A binder for this site on the oxidase ustYa from Pleosporales has to cover an exposed hydrophobic helix face while also accommodating the charged side chains and the acidic C-terminal tail beside it. Burying the first is generally favorable, but burying the others costs hydration unless they find polar partners.

The target sequence: MGFQQIPDPSQYHDLPTPIVWPGATVFTTSMTHQLHCLFAVVEVYSGLKANHPLPEDHHWHMIHCFDYMRQAIMCSADMSLEGLETTFPDHNGGSDGWDSKHVCKDYGEVRKWLEGVRAYDDQEIF

The starting 65-residue minibinder: MSSYSSKQKSEIVIRLFKTFLELFRVSGLDTESNRKRLLNSMKDLAEAVGADPDASIRLEEIYRQ

Backbone model:
Amino acid sequence: MGFQQIPDPSQYHDLPTPIVWPGATVFTTSMTHQLHCLFAVVEVYSGLKANHPLPEDHHWHMIHCFDYMRQAIMCSADMSLEGLETTFPDHNGGSDGWDSKHVCKDYGEVRKWLEGVRAYDDQEIF
Amino acid sequence: MSSYSSKQKSEIVIRLFKTFLELFRVSGLDTESNRKRLLNSMKDLAEAVGADPDASIRLEEIYRQ
């Protein structure tokens, strides 16, 4: 999970209870948490298919990630309409969502912010 | 039935790998141990979904950069 250190917490309204590390007070963001959940699902799926050992707590991690991502999807509630697929046509008359248009945040600005507040470069994934 | 070719599956796996590499970089998780864990998971994913055999080679090339 990615962590960020907020330089001036007093400028924010309603911050949650912070995580206390040695020498730091940190938070995570919902977006990076969601992407970490996606990676965790990929790791467990691919490991199961390959018959590789899975992380010790993968059962808990999977139910947590499913519920977290469910809530995040519902909170975002992206109502972009999907029609006939034209980017990757498969001739079945359906939709795979690749041709829909969305109003998105500027991800370049999101990345820049995350790079400015990252806490450490040497954390391990649990 | 499924419309994704093995080459399209390779491209999806490669895009996921690059996304997770960037996630690790901006999240303070960019360690050799974490990158290797990610690489191995992506190789397993490529095999699981039937991606083109070149996917593992391309993943290794990106990993070494």
């Amino acid at each position: 999970m990615g962590f960020q250190q907020i330089p001036d917490p007093s400028q924010y309204h309603d911050l949650p209870t912070p995580i206390v590390w040695p020498g730091a007070t940190v938070f995570t963001t919902s977006m990076t948490h969601q992407l970490h959940c996606l990676f965790a699902v990929v790791e467990v799926y691919s490991g199961l298919k390959a018959n590789h050992p899975l992380p010790e707590d993968h059962h808990w991690h999977m139910i947590h990630c499913f519920d977290y991502m469910r809530q995040a999807i519902m909170c975002s509630a992206d109502m972009s309409l999907e029609g006939l697929e034209t980017t990757f046509p498969d001739h079945n008359g359906g939709s795979d969502g690749w041709d829909s248009k969305h109003v998105c945040k500027d991800y370049g600005e999101v990345r820049k912010w995350l790079e400015g507040v990252r806490a450490y470069d040497d954390q391990e994934i649990f | 039935m499924s419309s994704y070719s093995s080459k399209q599956k390779s491209e999806i796996v490669i895009r996921l790998f690059k996304t997770f590499l960037e996630l690790f970089r901006v999240s303070g998780l960019d360690t050799e141990s974490n990158r290797k864990r990610l690489l191995n998971s992506m190789k397993d994913l490529a095999e699981a979904v039937g991606a083109d055999p070149d996917a593992s080679i391309r993943l290794e090339e990106i990993y070494r950069q």

All structures and effects described here are a model's predictions, plausible but never measured.

The binder met the target mainly through two helices and the loop between them. Each variant was made from the best design so far, which I call the template, and carried several changes, so explanations are inferences. Residues are the binder's unless marked as the target's.

The L23→P, R25→E variant was predicted to bind less tightly than the template. In helix 1, L23 had packed against target T32, L35 and H36, whereas proline kept only L35 and is poorly suited to a helix. The charge reversal also removed R25's salt bridge to target E115.

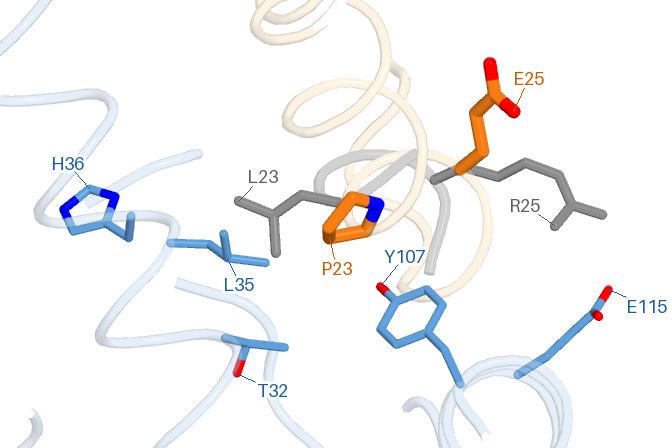
L23→P and R25→E near target T32, L35, H36 and E115, with old side chains gray, new ones orange and target residues blue. Dashes in these pictures mark polar contacts in a single prediction; some don't hold up in repeat predictions, and the text doesn't count them.

Following N34→R and R37→M, predicted binding was greatly reduced. These helix 2 residues had hydrogen-bonded to the backbone of the target's tail, and R37 had paired with target E43, which methionine cannot do. The model could not place this variant reliably, so its new contacts were unknown.

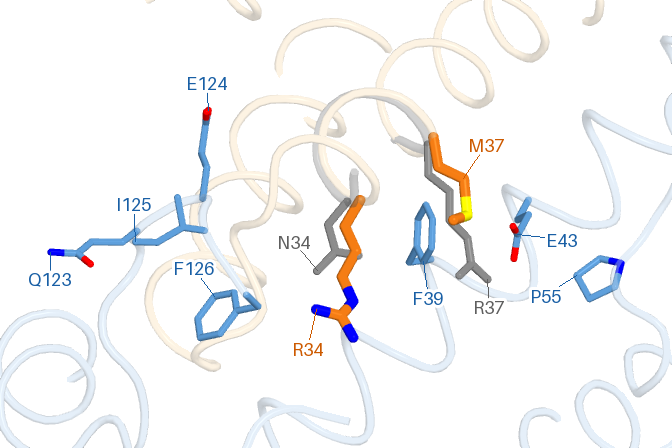
N34→R and R37→M with target E43, Q123 and I125.

For F24→H, R25→Y and L29→K, predicted affinity was severely compromised. F24 had rested on target F39 and I125, and loop residue L29 on target G2 and Q123. Making both polar may have weakened that packing, but no dependable arrangement emerged to check this against.

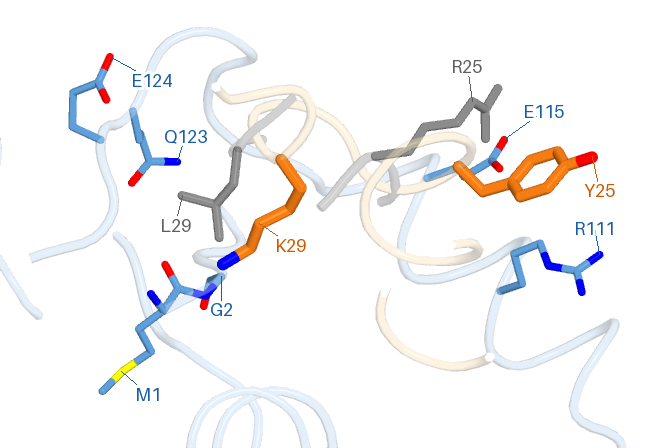
R25→Y and L29→K, laid onto the template's pose, near target G2, E115 and Q123.

The complex with F20→E, E22→R, L23→I and S41→N was modelled as weaker than the template's. F20 had covered target L38, F39 and V42, a greasy patch that glutamate only grazed. R22 faced target R111 with a like charge where there had been a salt bridge, and I23 retained only target L35. N41's hydrogen bond to target E43 apparently could not compensate.

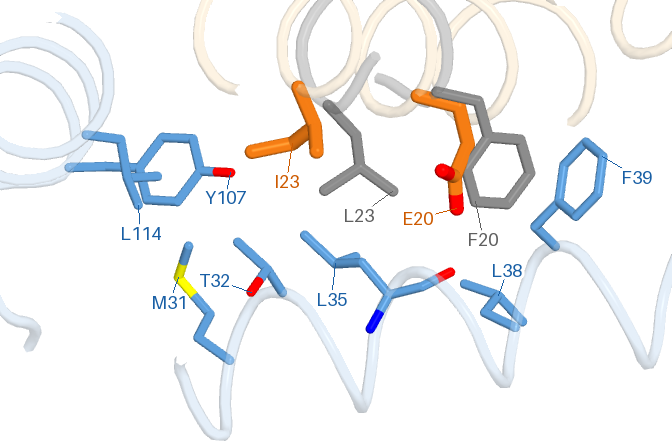
F20→E and L23→I among target T32, L35, L38 and F39.

After L16→V, F20→I and D44→M, computed binding was reduced. Position 16 stayed peripheral, but I20, though hydrophobic, lost the ring's contact with target V42. In helix 2, M44 still lay against target S46, A50 and H52, without the hydrogen bond aspartate had made to H52.

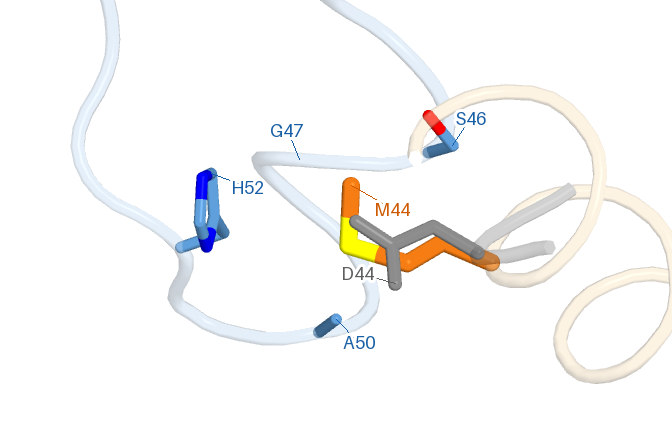
D44→M beside target S46, A50 and H52.

Expected affinity with M1→Y, F20→V and E22→Y fell sharply. M1 had hardly reached the target, so the likelier causes were shrinking F20 and removing E22's salt bridge to target R111. The variant's position on the target was too uncertain to say more.

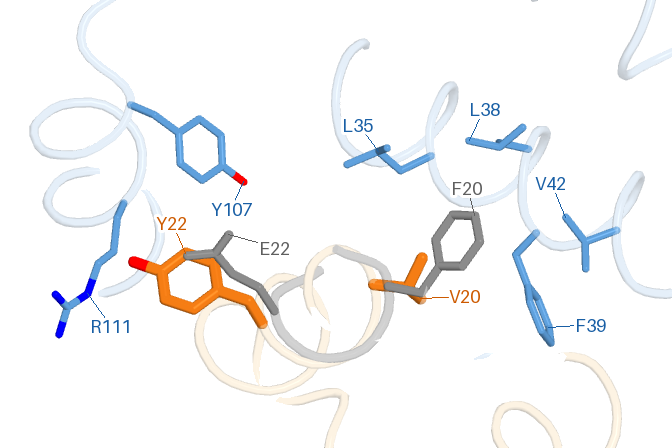
F20→V and E22→Y near target L38, F39, V42 and R111.

The G28→S, L29→I, S41→T variant was predicted to bind more tightly, and became the template. G28 had bonded through its backbone to target Q123, whereas serine hydrogen-bonded to the backbones of target F3 and A119. I29 moved from target G2 and Q123 onto H36 and I125, adding a backbone bond to D121. T41, with its extra methyl, reached target F39 and V42 as well as E43. Both polar and nonpolar fit seemed to benefit.

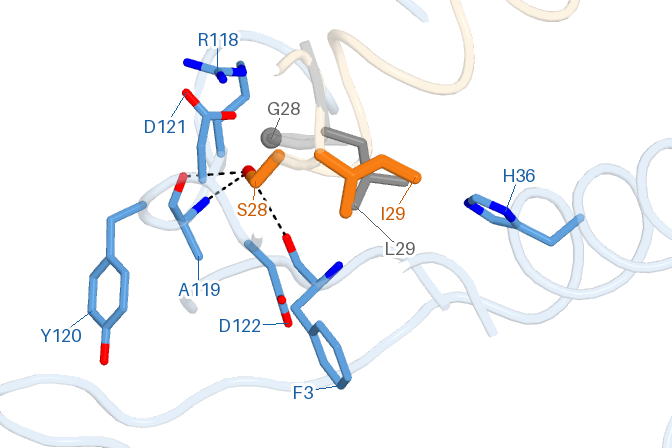
G28→S and L29→I with target F3, H36, A119 and D121.

Following M1→V, S3→N, R25→Y and D30→S, predicted binding was enhanced, and all four were carried forward. The N-terminal changes made only fleeting contacts. Y25 gave up the salt bridge to target E115 but packed on target R118 and kept the backbone bond to it, so tyrosine here could hardly explain the earlier setback by itself. Residue 30's backbone bond shifted from target D121 to D122, and losing its negative charge may have eased the approach to this acidic stretch.

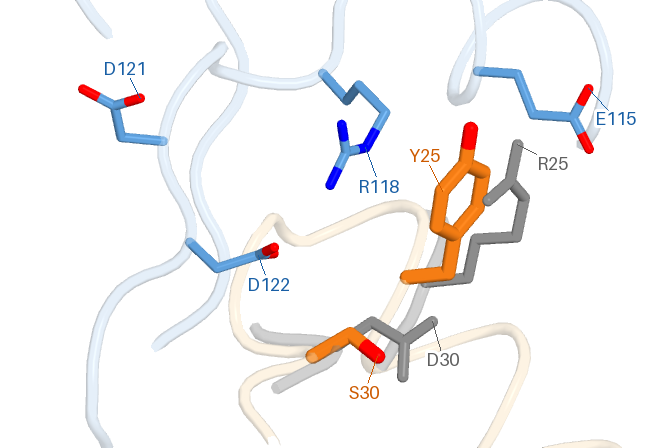
R25→Y and D30→S near target E115, R118, D121 and D122.

Modelled affinity for L23→Q, Y25→D and S28→V was badly compromised. Q23 hydrogen-bonded to target T32 but put a polar amide against target L35. D25 lost the ring's packing on target R118. V28, lacking a hydroxyl, lost the bonds to target A119 and Q123 and lay against the target's N-terminus instead.

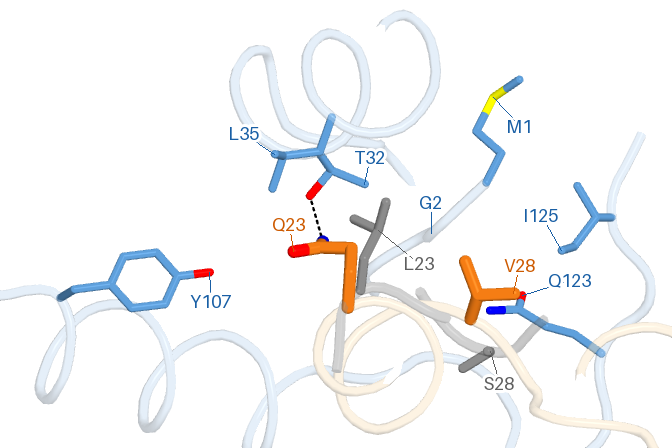
L23→Q and S28→V with target M1, G2, T32, L35 and Q123.

The S2→V, L16→N, S33→T, V49→I variant was expected to bind about as tightly as the template, which was retained. Apart from S2's backbone bond to target D90, which disappeared, these positions had been marginal. Several backbone bonds from the binder's loop also went, so the contacts did not fully explain the tie.

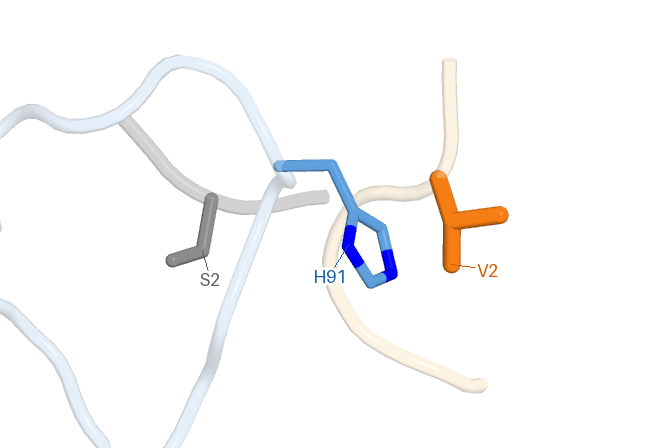
S2→V near target H91, with the template laid onto the new pose.

With Y4→H, T19→M, F24→Y and S27→A, computed binding dropped steeply. A27 preserved serine's contacts and M19 gained packing on target L35, but H4 lost the hydrogen bond to target W98. Y24 only brushed target H36 and F39, where phenylalanine had packed on F39 and I125, suggesting that the added hydroxyl fitted poorly.

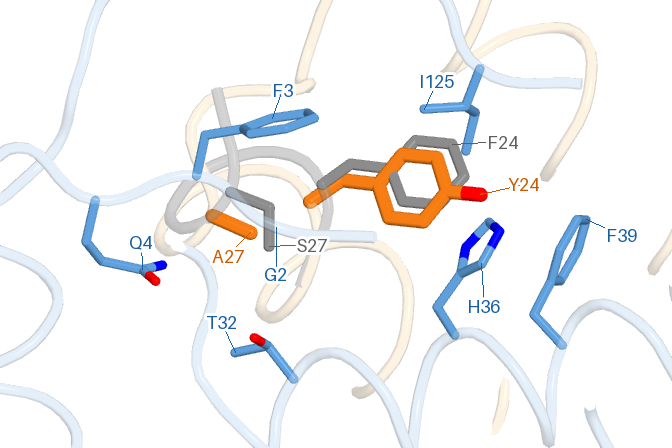
F24→Y and S27→A near target G2, F3, H36, F39 and I125.

Predicted affinity for L38→I and L45→Y improved, making this the new template. Both helix 2 residues kept their partners: I38 packed on target F39, and the binder's Y45 on target V42 and Y45, with a backbone bond to target S46. A ring may cover that surface better, but the contacts themselves showed no reason for the gain.

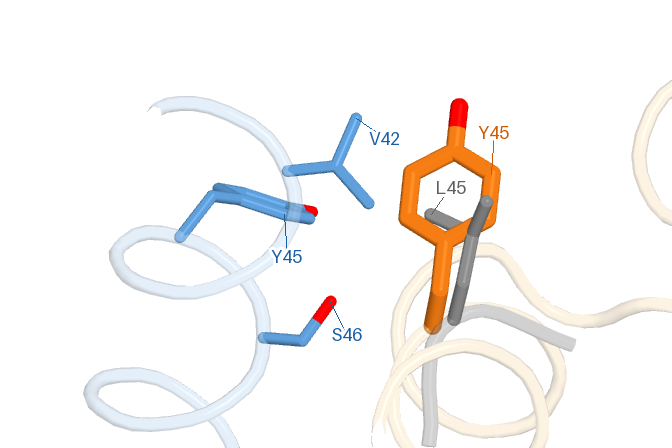
L45→Y against target V42, Y45 and S46.

The complex with F20→M, L23→V and V49→M was computed to be weaker. Flexible M20 touched target L35 and F39 but left L38 and V42, and the shorter V23 no longer reached target T32. M49 made no lasting contact. Hydrophobicity without the original shape seemed insufficient.

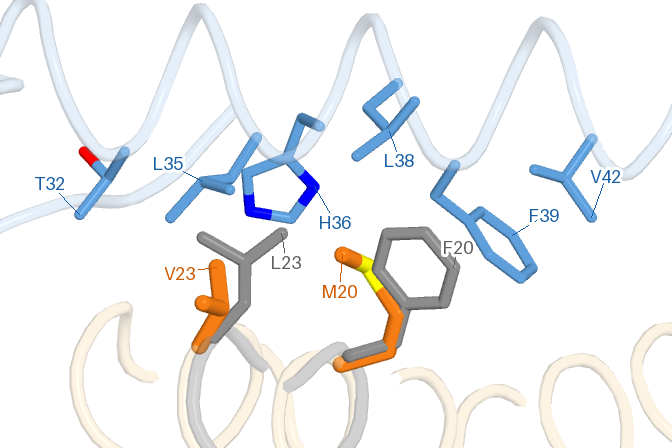
F20→M and L23→V among target T32, L35, H36, L38, F39 and V42.

Following E22→S, S28→K, N34→L and A48→T, predicted binding was much reduced. S22 traded the salt bridge to target R111 for a hydrogen bond. K28 lost serine's bonds to the tail and brought a positive charge close to target R118. L34 gained packing on target I125, and T48 kept alanine's partners, making those two less obvious suspects.

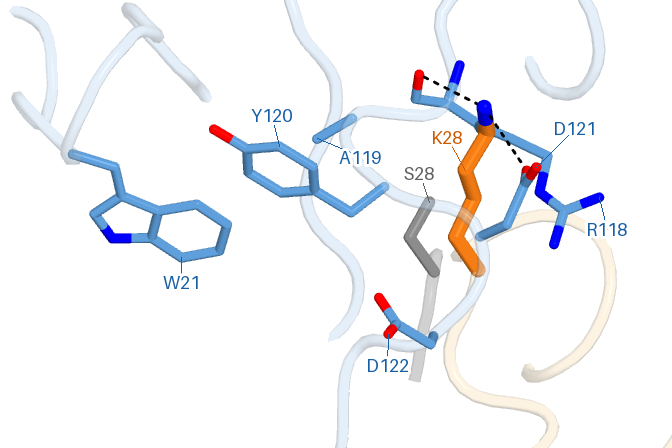
S28→K beside target R118, A119 and D121.

Expected affinity with V26→Y, T31→V and T41→V was essentially unaltered, and the template stayed. Y26 extended from target L114 onto R111 and E115, while V31 lost threonine's hydrogen bond to target E124, so gain and loss may have cancelled. V41 kept all of threonine's packing, suggesting that shape mattered more there than the hydroxyl.

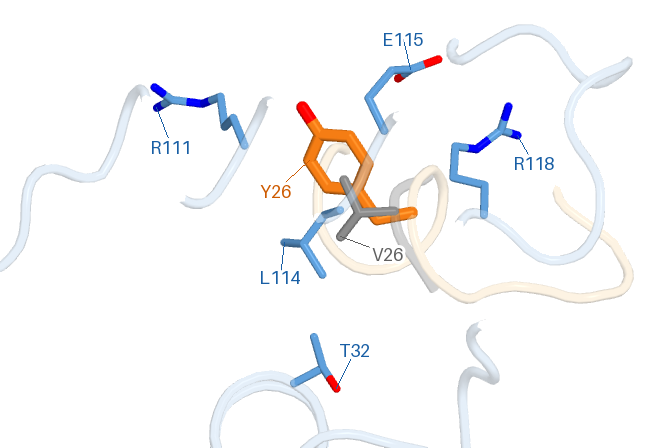
V26→Y against target R111, L114 and E115.

The Y4→N, I38→Y variant was predicted to bind less tightly. Position 4 was marginal before and after. Y38 still packed on target F39, but F24 lost its hold on target H36 and F39, and S27 its hydrogen bond to H36, as though the larger ring had crowded helix 1 away.

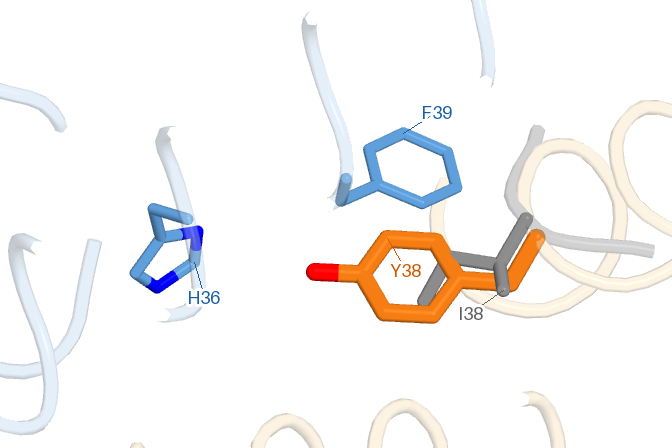
I38→Y near target H36 and F39.

After L23→T, R37→M, M42→L and V49→M, modelled binding was far weaker. T23 lost target T32, and M37 kept target F39 but gave up F126 and the salt bridge to E43. Positions 42 and 49 contributed little either way. The binder's loop also shed backbone bonds to the tail, hinting at wider loosening.

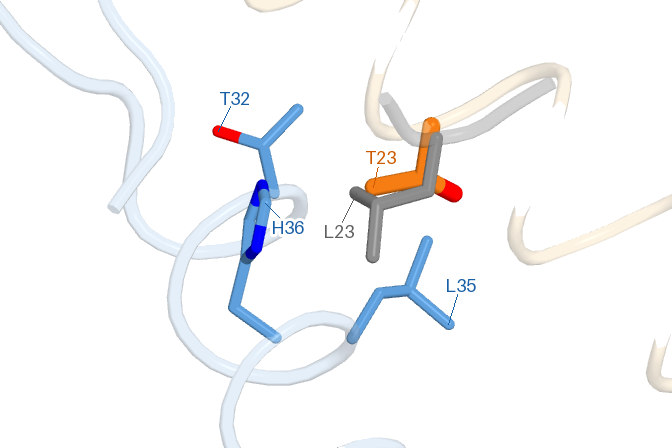
L23→T beside target T32, L35 and H36.

Predicted affinity for I29→H, I38→V, A48→Q and V49→M was heavily compromised. H29 retained target I125 and the backbone bond to D122 but no longer packed on H36 or Q123. Q48 lost contact with target Y45. With V38 still on target F39 and M49 peripheral, the two polar replacements looked the likelier causes.

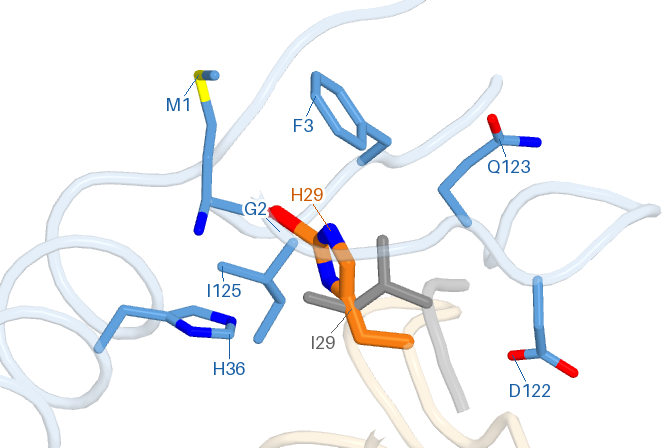
I29→H with target H36, D122, Q123 and I125.

The complex with F20→L, A48→L and V49→L was predicted to be much weaker than the template's. L20 held only target F39, leaving L38 and V42. L48 added target S46 to alanine's contacts, though its bulk may have been unwelcome, and L49 made no persistent contact.

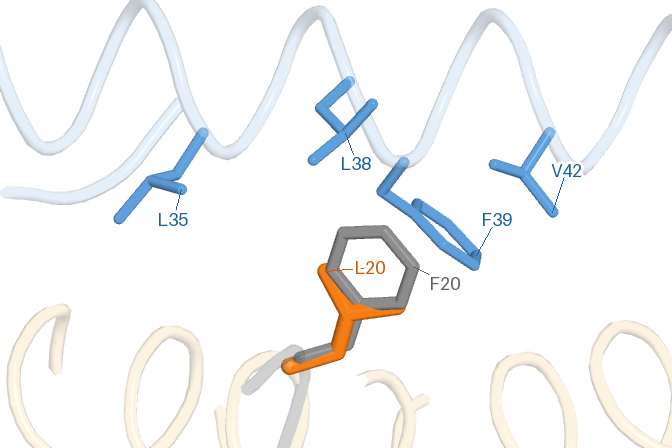
F20→L near target L35, L38, F39 and V42.

The best design was therefore the L38→I, L45→Y variant, which also carried M1→V, S3→N, R25→Y, G28→S, L29→I, D30→S and S41→T. Its interface was modelled with confidence, and it was predicted to bind far more tightly than the starting design.

The final sequence: VSNYSSKQKSEIVIRLFKTFLELFYVSSISTESNRKRILNTMKDYAEAVGADPDASIRLEEIYRQ

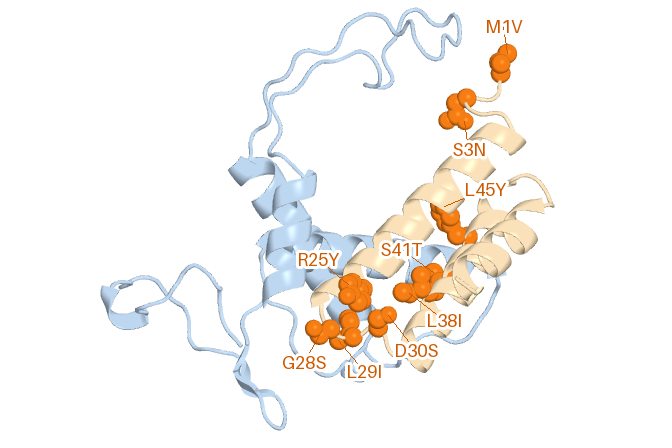
The final complex, with the target pale blue, the binder pale orange and side chains that differ from the start as orange spheres.

Against this target, the predictions favored close hydrophobic cover of the helix running from target T32 to Y45. That meant phenylalanine at binder positions 20 and 24, leucine at 23, isoleucine at 29 and 38, a small branched residue at 41, tyrosine at 45 and alanine at 48. Around that core they favored matched polar groups: E22 for target R111, R37 for target E43 and D44 for target H52. Along the target's tail they favored a ring at 25 against R118 and small, uncharged serines at 28 and 30.

The things to avoid, always seen alongside other changes, were replacing F20, L23 or F24 even conservatively, polar side chains at 29, a large ring at 38, loss of the charge at 22 or 37, and valine or lysine at 28. Positions 2, 16, 26, 31, 33 and 49 appeared more tolerant, each having changed in a variant with similar predicted affinity.